Tuning a nanobody against an acyl carrier protein

The target is an acyl carrier protein from Actinomycetes, or possibly one domain of it. Proteins of this family hold growing acyl chains during biosynthesis. The site spans short helices and loops, where acidic side chains mingle with hydrophobic ones.

Target sequence: MSTDMGTDVGTDVLKDIVGMLVDVVGEDFLLDLDVGLDTTFNEDLALESIEFVALAEKLQRRYGERVEFAAFIAGMDLDQIMRMTVGDLVRHVESRLRPAGL

The binder is a 122-residue nanobody, which starts as: QVQLQESGGGLVQAGGSLRLSCAASGTIFRIPIMGWYRQAPGKEREFVATIRSSGRTAYADSVKGRFTISRDNAKNTVYLQMNSLKPEDTAVYYCAVKAPLEPGSFFTTSYWGQGTQVTVSS

This is the structural model for those sequences.
Amino acid sequence: MSTDMGTDVGTDVLKDIVGMLVDVVGEDFLLDLDVGLDTTFNEDLALESIEFVALAEKLQRRYGERVEFAAFIAGMDLDQIMRMTVGDLVRHVESRLRPAGL
Amino acid sequence: QVQLQESGGGLVQAGGSLRLSCAASGTIFRIPIMGWYRQAPGKEREFVATIRSSGRTAYADSVKGRFTISRDNAKNTVYLQMNSLKPEDTAVYYCAVKAPLEPGSFFTTSYWGQGTQVTVSS
């Protein structure tokens, strides 16, 4: 019914972000990990700072400056950061891609 | 800083077993991922096994069923039990972990051991 409209946008962004994450994790820690919306940054991905910067640069290149990943992180308290998921990032990106009034 | 010390390498006959250990020390807040990698002469370093703090494990296809990774979180130590060893398992085995740069940090960095030689003779 209504799931088609909601999942199309989320799925496209998710696929992009999963691709970026695979690209930045690096072969040295290439893990047999099925990345999805529930994947946590802290426990599952455990990104290094340079990998995080690379992800931020890929996000900016793909979606533009309006994503504002640094502001997204700055808006979280410690508890939220420690539980942050790929899904949280997907939803943030989706919110930044929608034009005003849509 | 985290320091890693591997032990347990050596020379073993094909079909034999070895158990590698790697103890992490220093300033340790948490270690989300611990693992083993290996590098044979003239080859690129390859993934062997990882274990997450949750206990979730992953293995390279070449070692599944023969190698078992485990960890003791109280000792900050990861183990690799290597059974049914083959000459192609000959390599330097490296312990690696991902751990925070500083206590409470969201970001991790990779720390690597010096490596331990495993030689499997026919």
């Amino acid at each position: 019914m209504s799931t088609d409209m909601g999942t199309d946008v989320g799925t496209d962004v998710l696929k992009d972000i999963v691709g970026m994450l695979v690209d930045v994790v690096g072969e040295d820690f290439l893990l047999d990990l099925d990345v999805g919306l529930d994947t946590t940054f802290n426990e599952d991905l455990a990104l290094e700072s340079i990998e995080f910067v690379a992800l931020a640069e890929k996000l900016q290149r793909r979606y533009g400056e309006r994503v504002e990943f640094a502001a997204f992180i700055a808006g979280m308290d410690l508890d939220q950061i420690m539980r942050m998921t790929v899904g949280d990032l997907v939803r943030h990106v989706e919110s930044r891609l929608r034009p005003a009034g849509l | 800083q985290v320091q890693l010390q591997e032990s347990g390498g050596g020379l073993v006959q094909a079909g034999g077993s070895l158990r590698l250990s790697c103890a992490a020390s220093g300033t340790i807040f948490r270690i989300p991922i611990m693992g083993w990698y290996r590098q044979a002469p003239g080859k690129e370093r390859e993934f062997v096994a990882t274990i997450r703090s949750s206990g979730r494990t992953a293995y390279a296809d070449s070692v599944k069923g023969r190698f078992t990774i485990s960890r003791d979180n109280a000792k900050n130590t990861v183990y690799l039990q290597m059974n049914s060893l083959k000459p192609e398992d000959t390599a330097v085995y490296y312990c690696a972990v991902k751990a925070p740069l500083e206590p409470g940090s969201f970001f991790t960095t990779s720390y690597w051991g010096q490596g331990t030689q495993v030689t499997v003779s026919s």

Numbering is sequential along each chain, with no antibody scheme. All structures and binding effects here are model predictions, and experiments might show something different.

At the start, the binder's CDR1 lies by target N42 and A46, and its CDR2 by target D32, L33 and D44. CDR3 runs along target A46 to F52 and reaches I81. Each variant is built on the best design so far, called the parent, and compared with it. Mutations are always in the binder.

1. Q: What does F106R do in CDR3? A: Computed binding goes down, and the parent stays. Binder F106 rests against target F41, F52 and I81, while the arginine variant has no reliable pose. This hydrophobic patch probably offers little to compensate for burying a charge.

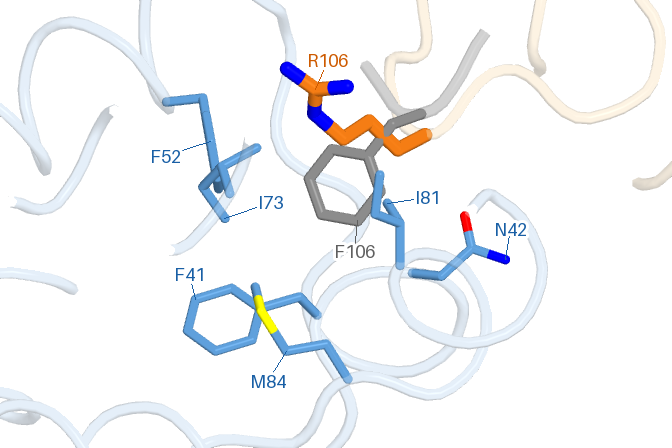
F106R near target F41, F52 and I81, with the old side chain in gray, the new one in orange and target residues in blue. The close-ups each come from a single predicted structure, whose polar contacts are dashed; only those that persist from model to model count as bonds in the text.

2. Q: How does K98R in CDR3 fare? A: Computed binding goes up sharply, making this the new parent. Like lysine, arginine lies against target F29 and A46, hydrogen-bonds to the A46 backbone and forms a salt bridge with E51. It also reaches target E48. Its broad, flat guanidinium group seems to fill this acidic spot better while keeping the positive charge.

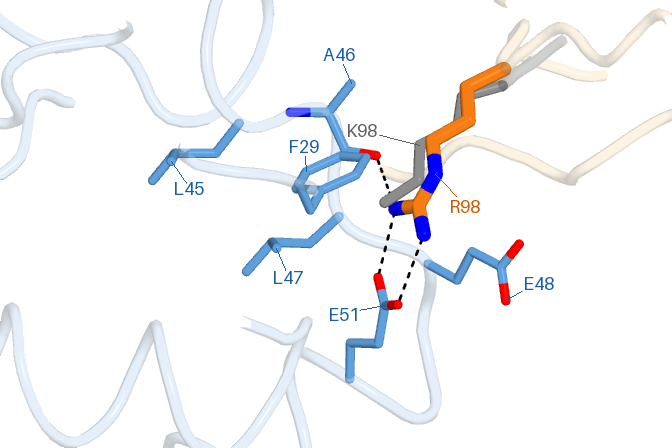
K98R among target F29, A46, E48 and E51.

3. Q: What happens with P32I/F106E/F107T? A: Computed binding drops steeply. In the parent, CDR1's P32 touches target E43 and A46, F106 sits in the hydrophobic patch, and its neighbor F107 covers target E48, S49 and F52. The variant cannot be placed with confidence. Trading both aromatic rings for polar groups is a plausible cause, though no single mutation can be blamed.

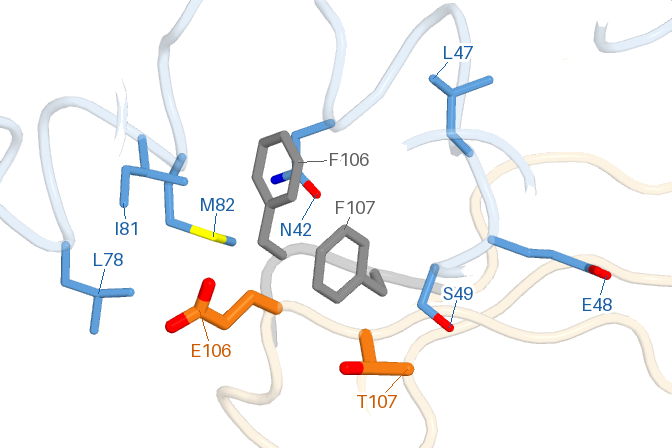
F106E/F107T laid onto the parent's pose, near target E48, S49, L78 and I81.

4. Q: And R98V? A: Computed binding goes down a long way, and no dependable pose emerges. Valine is short and uncharged, so it can supply neither the salt bridge to target E51 nor a side-chain hydrogen bond to A46. The position appears to need reach and polarity.

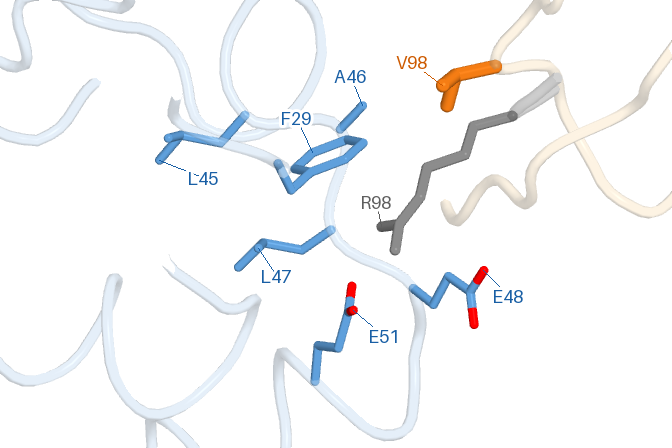
R98V with target F29, A46, E48 and E51.

5. Q: What comes of I33P/R56Y/R98P, one mutation in each CDR? A: The result is a large fall in computed binding. The parent's I33 nestles against target F29 and A46, its R56 leans on L33, and its R98 pairs with E51. The variant's pose is uncertain. Losing R98 might suffice, judging by R98V, but the prolines could also distort their loops.

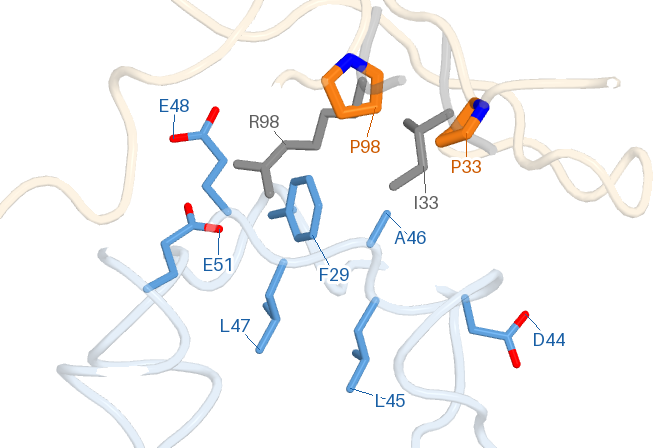
I33P and R98P laid onto the parent's pose, beside target F29, A46 and E51.

6. Q: How do the tryptophans of A58W/F107W fit? A: Computed binding goes far down. CDR2's small A58 touches target L31 in the parent, and F107 lies across target E48, S49 and F52. With both enlarged, there is no trustworthy pose. Crowding at either position is a reasonable guess.

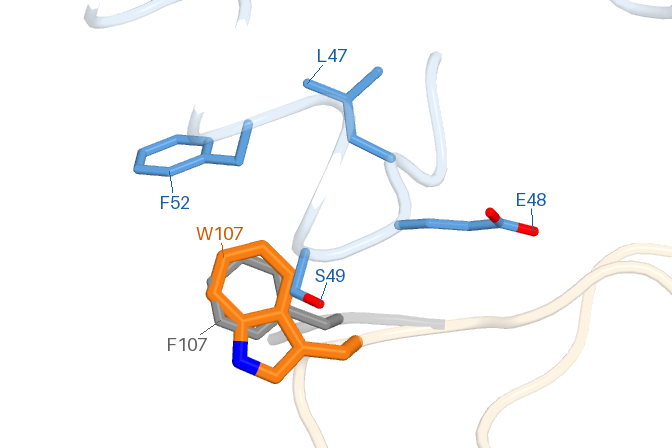
F107W next to target L47, E48, S49 and F52.

7. Q: What is the effect of R30I in CDR1? A: Computed binding falls heavily. Binder R30 hydrogen-bonds to target N42 and makes a salt bridge with E43. An isoleucine side chain can do neither, and the variant finds no convincing pose. The cause could be the lost bonds or a branched, greasy group in a polar spot.

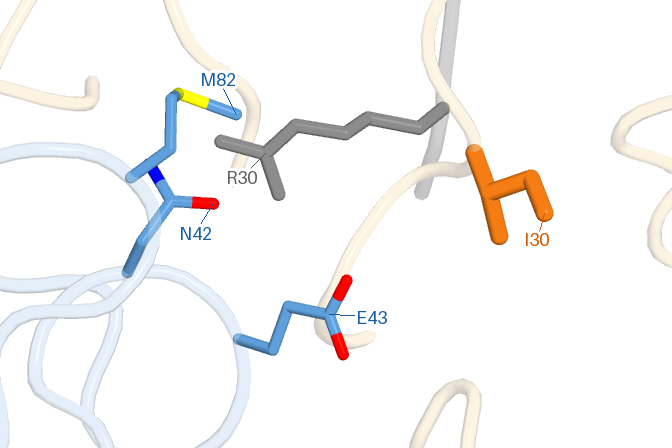
R30I near target N42 and E43.

8. Q: Where does L101V/F106W/F107V, all in CDR3, leave things? A: Computed binding goes down. Binder position 101 makes no lasting contact before or after. W106 keeps target F41, F52 and I81, adding N42 and I73 but losing M84, and V107 touches the same residues as F107. Elsewhere, binder R98 gains a salt bridge to target E48, while binder S110 loses its backbone hydrogen bond to that residue. New contacts evidently do not guarantee a better fit.

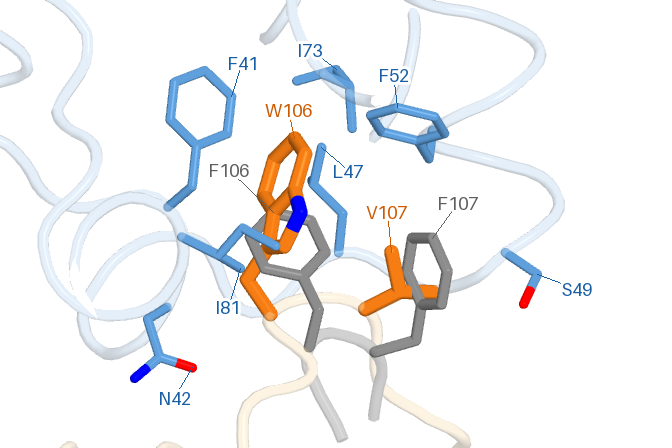
F106W/F107V against target F41, S49, F52, I73 and I81.

9. Q: What about T108D in CDR3? A: Computed binding goes down sharply. Binder T108 hydrogen-bonds to the backbone of target A46 and L47. Aspartate keeps the main-chain pairing with L47 and still touches A46, but the side-chain bonds vanish, and binder F106 loses target F41. A carboxylate cannot donate hydrogen bonds as a hydroxyl does, and it is probably unwelcome on so acidic a surface.

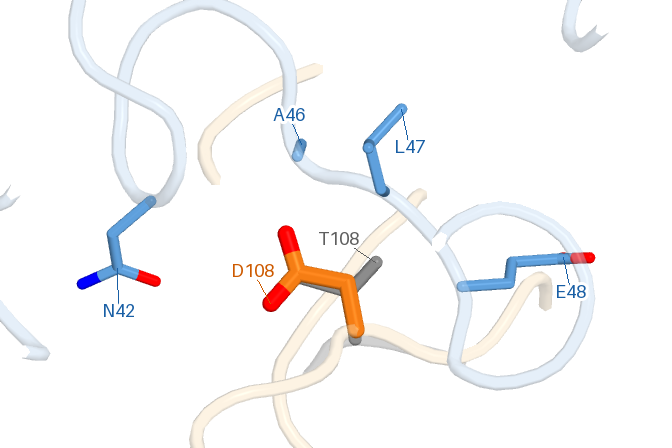
T108D beside target A46, L47 and E48.

10. Q: How does P32R/F107L/T109H compare? A: Computed binding holds about level, so the parent stays. Binder R32 gains a hydrogen bond to target N42 and a salt bridge with E43, while binder R30 loses its bonds to N42. L107 still covers target S49 and F52, and position 109 only grazes target E48 either way. Gains and losses may simply cancel.

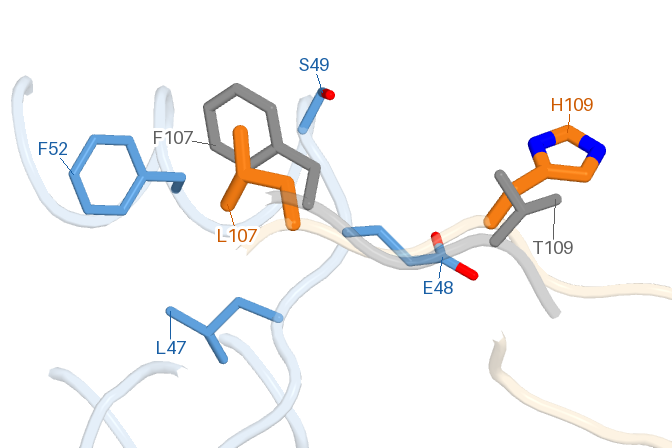
F107L/T109H with target L47, E48, S49 and F52.

11. Q: What does R56L do in CDR2? A: Computed binding goes up, and the mutation joins K98R in the parent. Both side chains rest on target L33, although binder R52 now loses touch with that residue. The arginine had no salt bridge to give up, so leucine is likely just a better partner for another leucine.

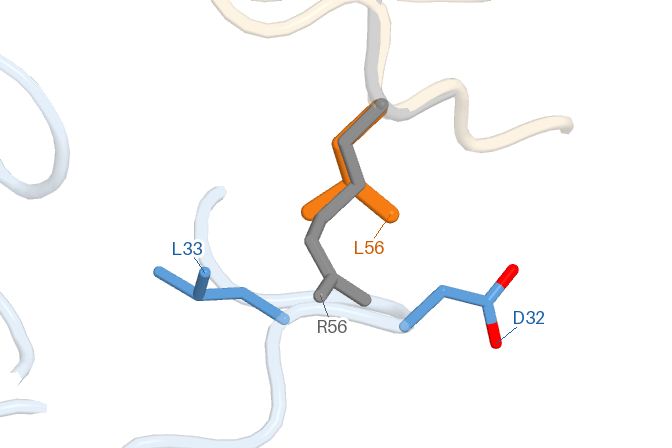
R56L next to target D32 and L33.

12. Q: What follows from I33R in CDR1? A: Computed binding takes a large step down. Isoleucine contacts target F29 and A46, whereas arginine keeps only F29. CDR2's contacts change too: binder R52 gains a salt bridge with target D32, but binder L56 leaves target L33. The new ion pair apparently cannot make up for the lost nonpolar packing.

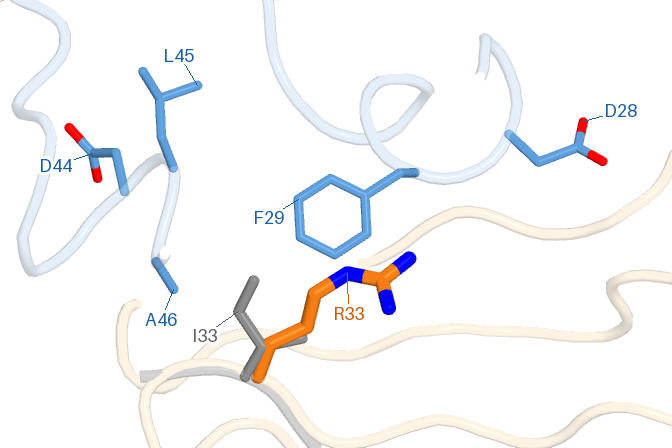
I33R among target D28, F29, D44 and A46.

13. Q: How does L56Q fare? A: Down goes computed binding. Glutamine leaves target L33 for D32, hydrogen-bonding to its backbone, and binder R52 again forms a salt bridge with D32. As with I33R, polar contacts there seem a poor exchange for leucine against leucine.

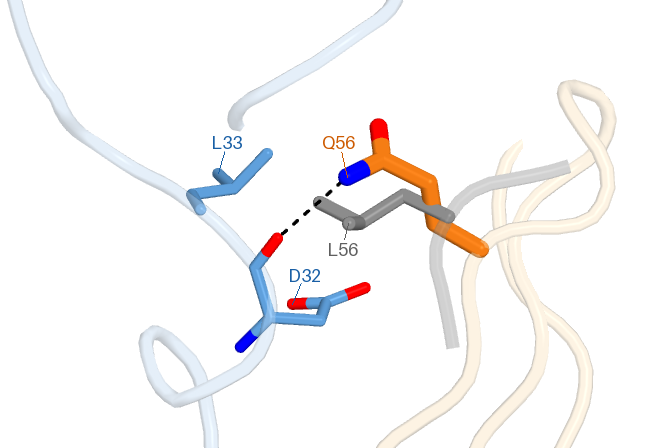
L56Q by target D32 and L33.

14. Q: What happens with R30K? A: Computed binding goes down. Lysine preserves the salt bridge with target E43 but gives up arginine's hydrogen bonds to N42 and its packing on both residues. Keeping the charge is not enough to match the parent.

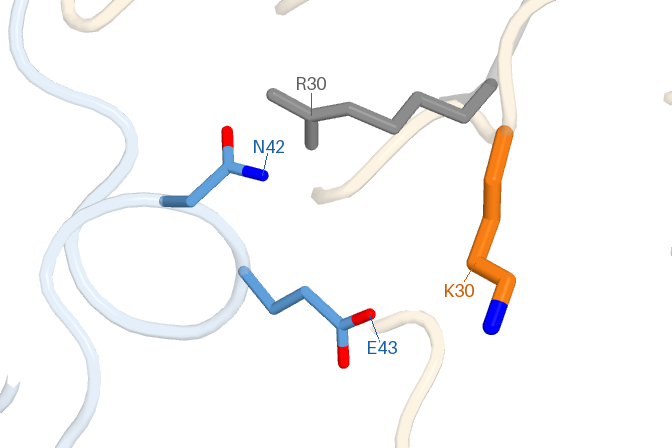
R30K beside target N42 and E43.

15. Q: What does the reversion R98K do in the current parent? A: Computed binding drops a long way. Lysine still pairs with target E51, but loses the contact with E48 and, this time, the hydrogen bond to the A46 backbone. This mirrors variant 2 and suggests that arginine's shape matters beyond its charge.

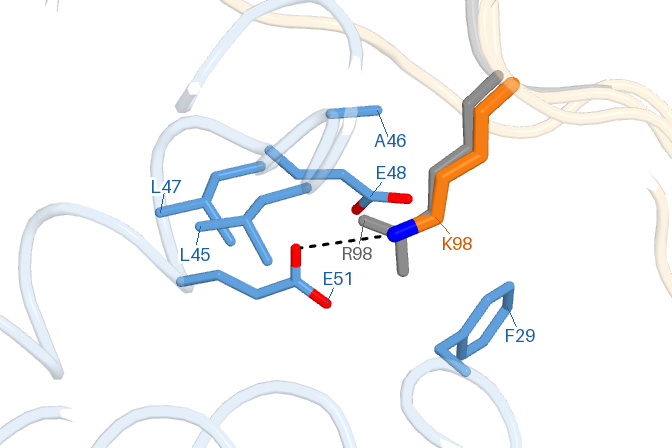
R98K with target F29, A46, E48 and E51.

16. Q: And L56M? A: Computed binding declines. Methionine sits on target L33 just as leucine does, so the contacts do not explain the difference. Its more flexible chain may cost more to hold in place.

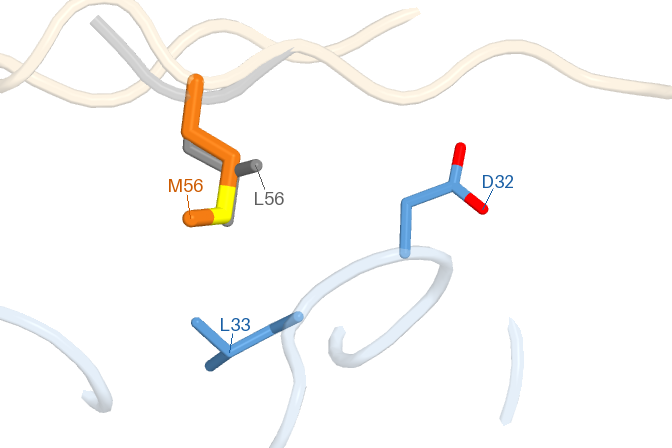
L56M near target D32 and L33.

17. Q: What is the effect of R30S? A: Computed binding is essentially unchanged, and the parent keeps R30. Serine has no stable contact with the target, giving up all of arginine's interactions with N42 and E43. Those interactions therefore look dispensable, and their loss alone cannot explain the results for isoleucine and lysine.

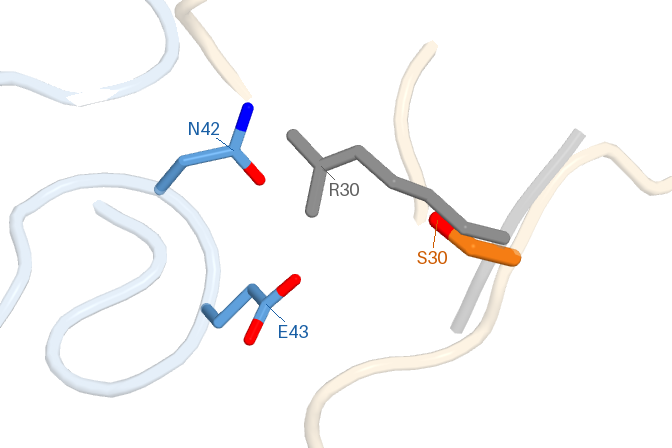
R30S with target N42 and E43.

18. Q: What comes of P32N/P100L/T108N, across CDR1 and CDR3? A: Computed binding goes up, and all three mutations are carried forward. Binder N32 and N108 both hydrogen-bond to the backbone of target N42, and L100 packs against N42 where proline had no regular contact. N108 gives up threonine's side-chain bonds but keeps the main-chain pairing with target L47. The backbones of binder S105 and F106 also bond to N42, while binder R30 loses its salt bridge with E43. This network around N42 plausibly drives the gain, though the credit cannot be divided.

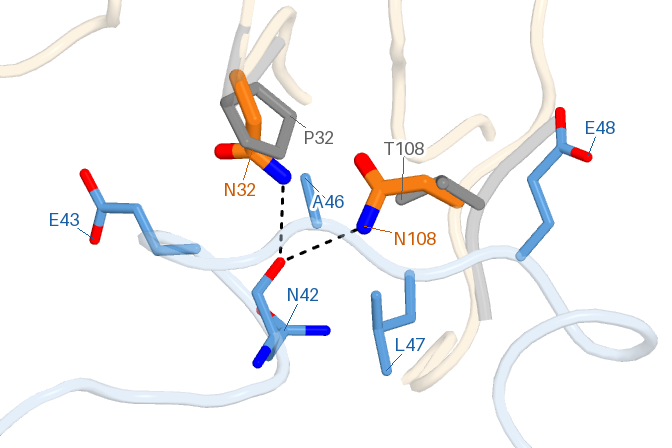
P32N and T108N around target N42, E43, A46 and L47.

19. Q: How does G104L/F106P in CDR3 turn out? A: Computed binding rises, and this variant becomes the parent. Binder G104 hardly reaches target M82, but leucine packs against it. P106 trades target F52 for L78, keeping I81 and the backbone hydrogen bond to N42. Binder S53 loses a hydrogen bond to target E43. The pair may give better hydrophobic coverage and a stiffer loop, but neither mutation is tested alone.

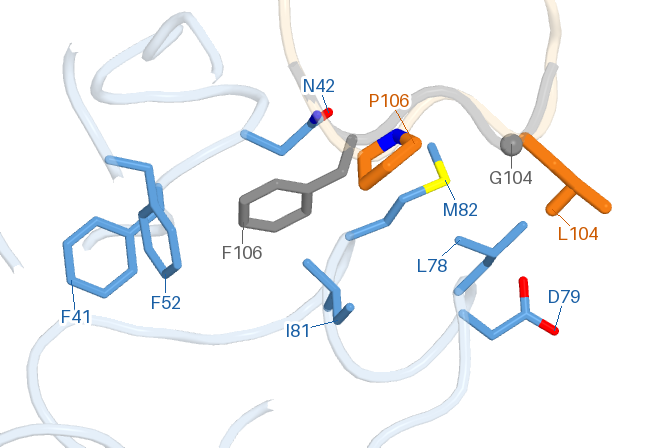
G104L/F106P near target N42, F52, L78, I81 and M82.

The best design overall is variant 19, which carries P32N/R56L/K98R/P100L/G104L/F106P/T108N. Its computed binding is far above that of the start, and its interface is predicted with confidence.

Final sequence: QVQLQESGGGLVQAGGSLRLSCAASGTIFRINIMGWYRQAPGKEREFVATIRSSGLTAYADSVKGRFTISRDNAKNTVYLQMNSLKPEDTAVYYCAVRALLEPLSPFNTSYWGQGTQVTVSS

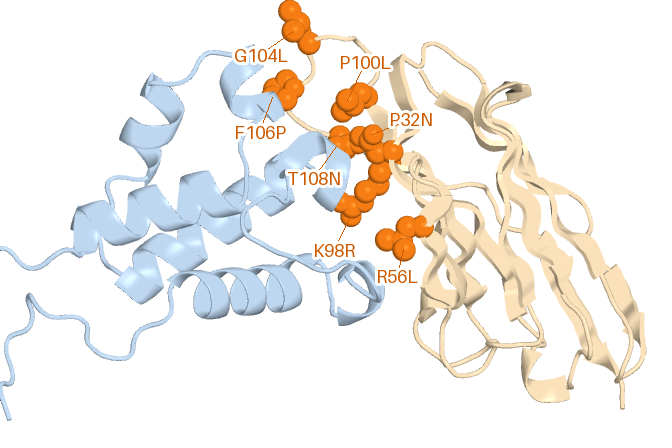
The final complex, with the target in pale blue, the binder in pale orange and the side chains that differ from the start as orange spheres.

So what does this target want? The predictions most clearly favor arginine at binder position 98, reaching target F29, A46, E48 and E51. Lysine and valine both fall well short. They also favor compact hydrophobic residues at binder 33 and 56: isoleucine against target F29 and A46, and leucine against target L33.

Along CDR3, the favored design places nonpolar L104, P106 and F107 over target M82, L78, I81 and F52. Binder N32 and N108 donate hydrogen bonds to the backbone of target N42, with binder L100 packed alongside, while binder 108 and 110 hold target L47 and E48. The mutations in this part of the design are supported only as groups.

The predictions argue against arginine at binder 33 or 106, aspartate at 108, glutamine or methionine at 56, and tryptophans at 58 and 107 together. Position 30 accepts arginine or serine, but fares worse with lysine or isoleucine. Although the target is acidic, the models reward positive charge only where it fits, and prefer nonpolar side chains on the hydrophobic patches.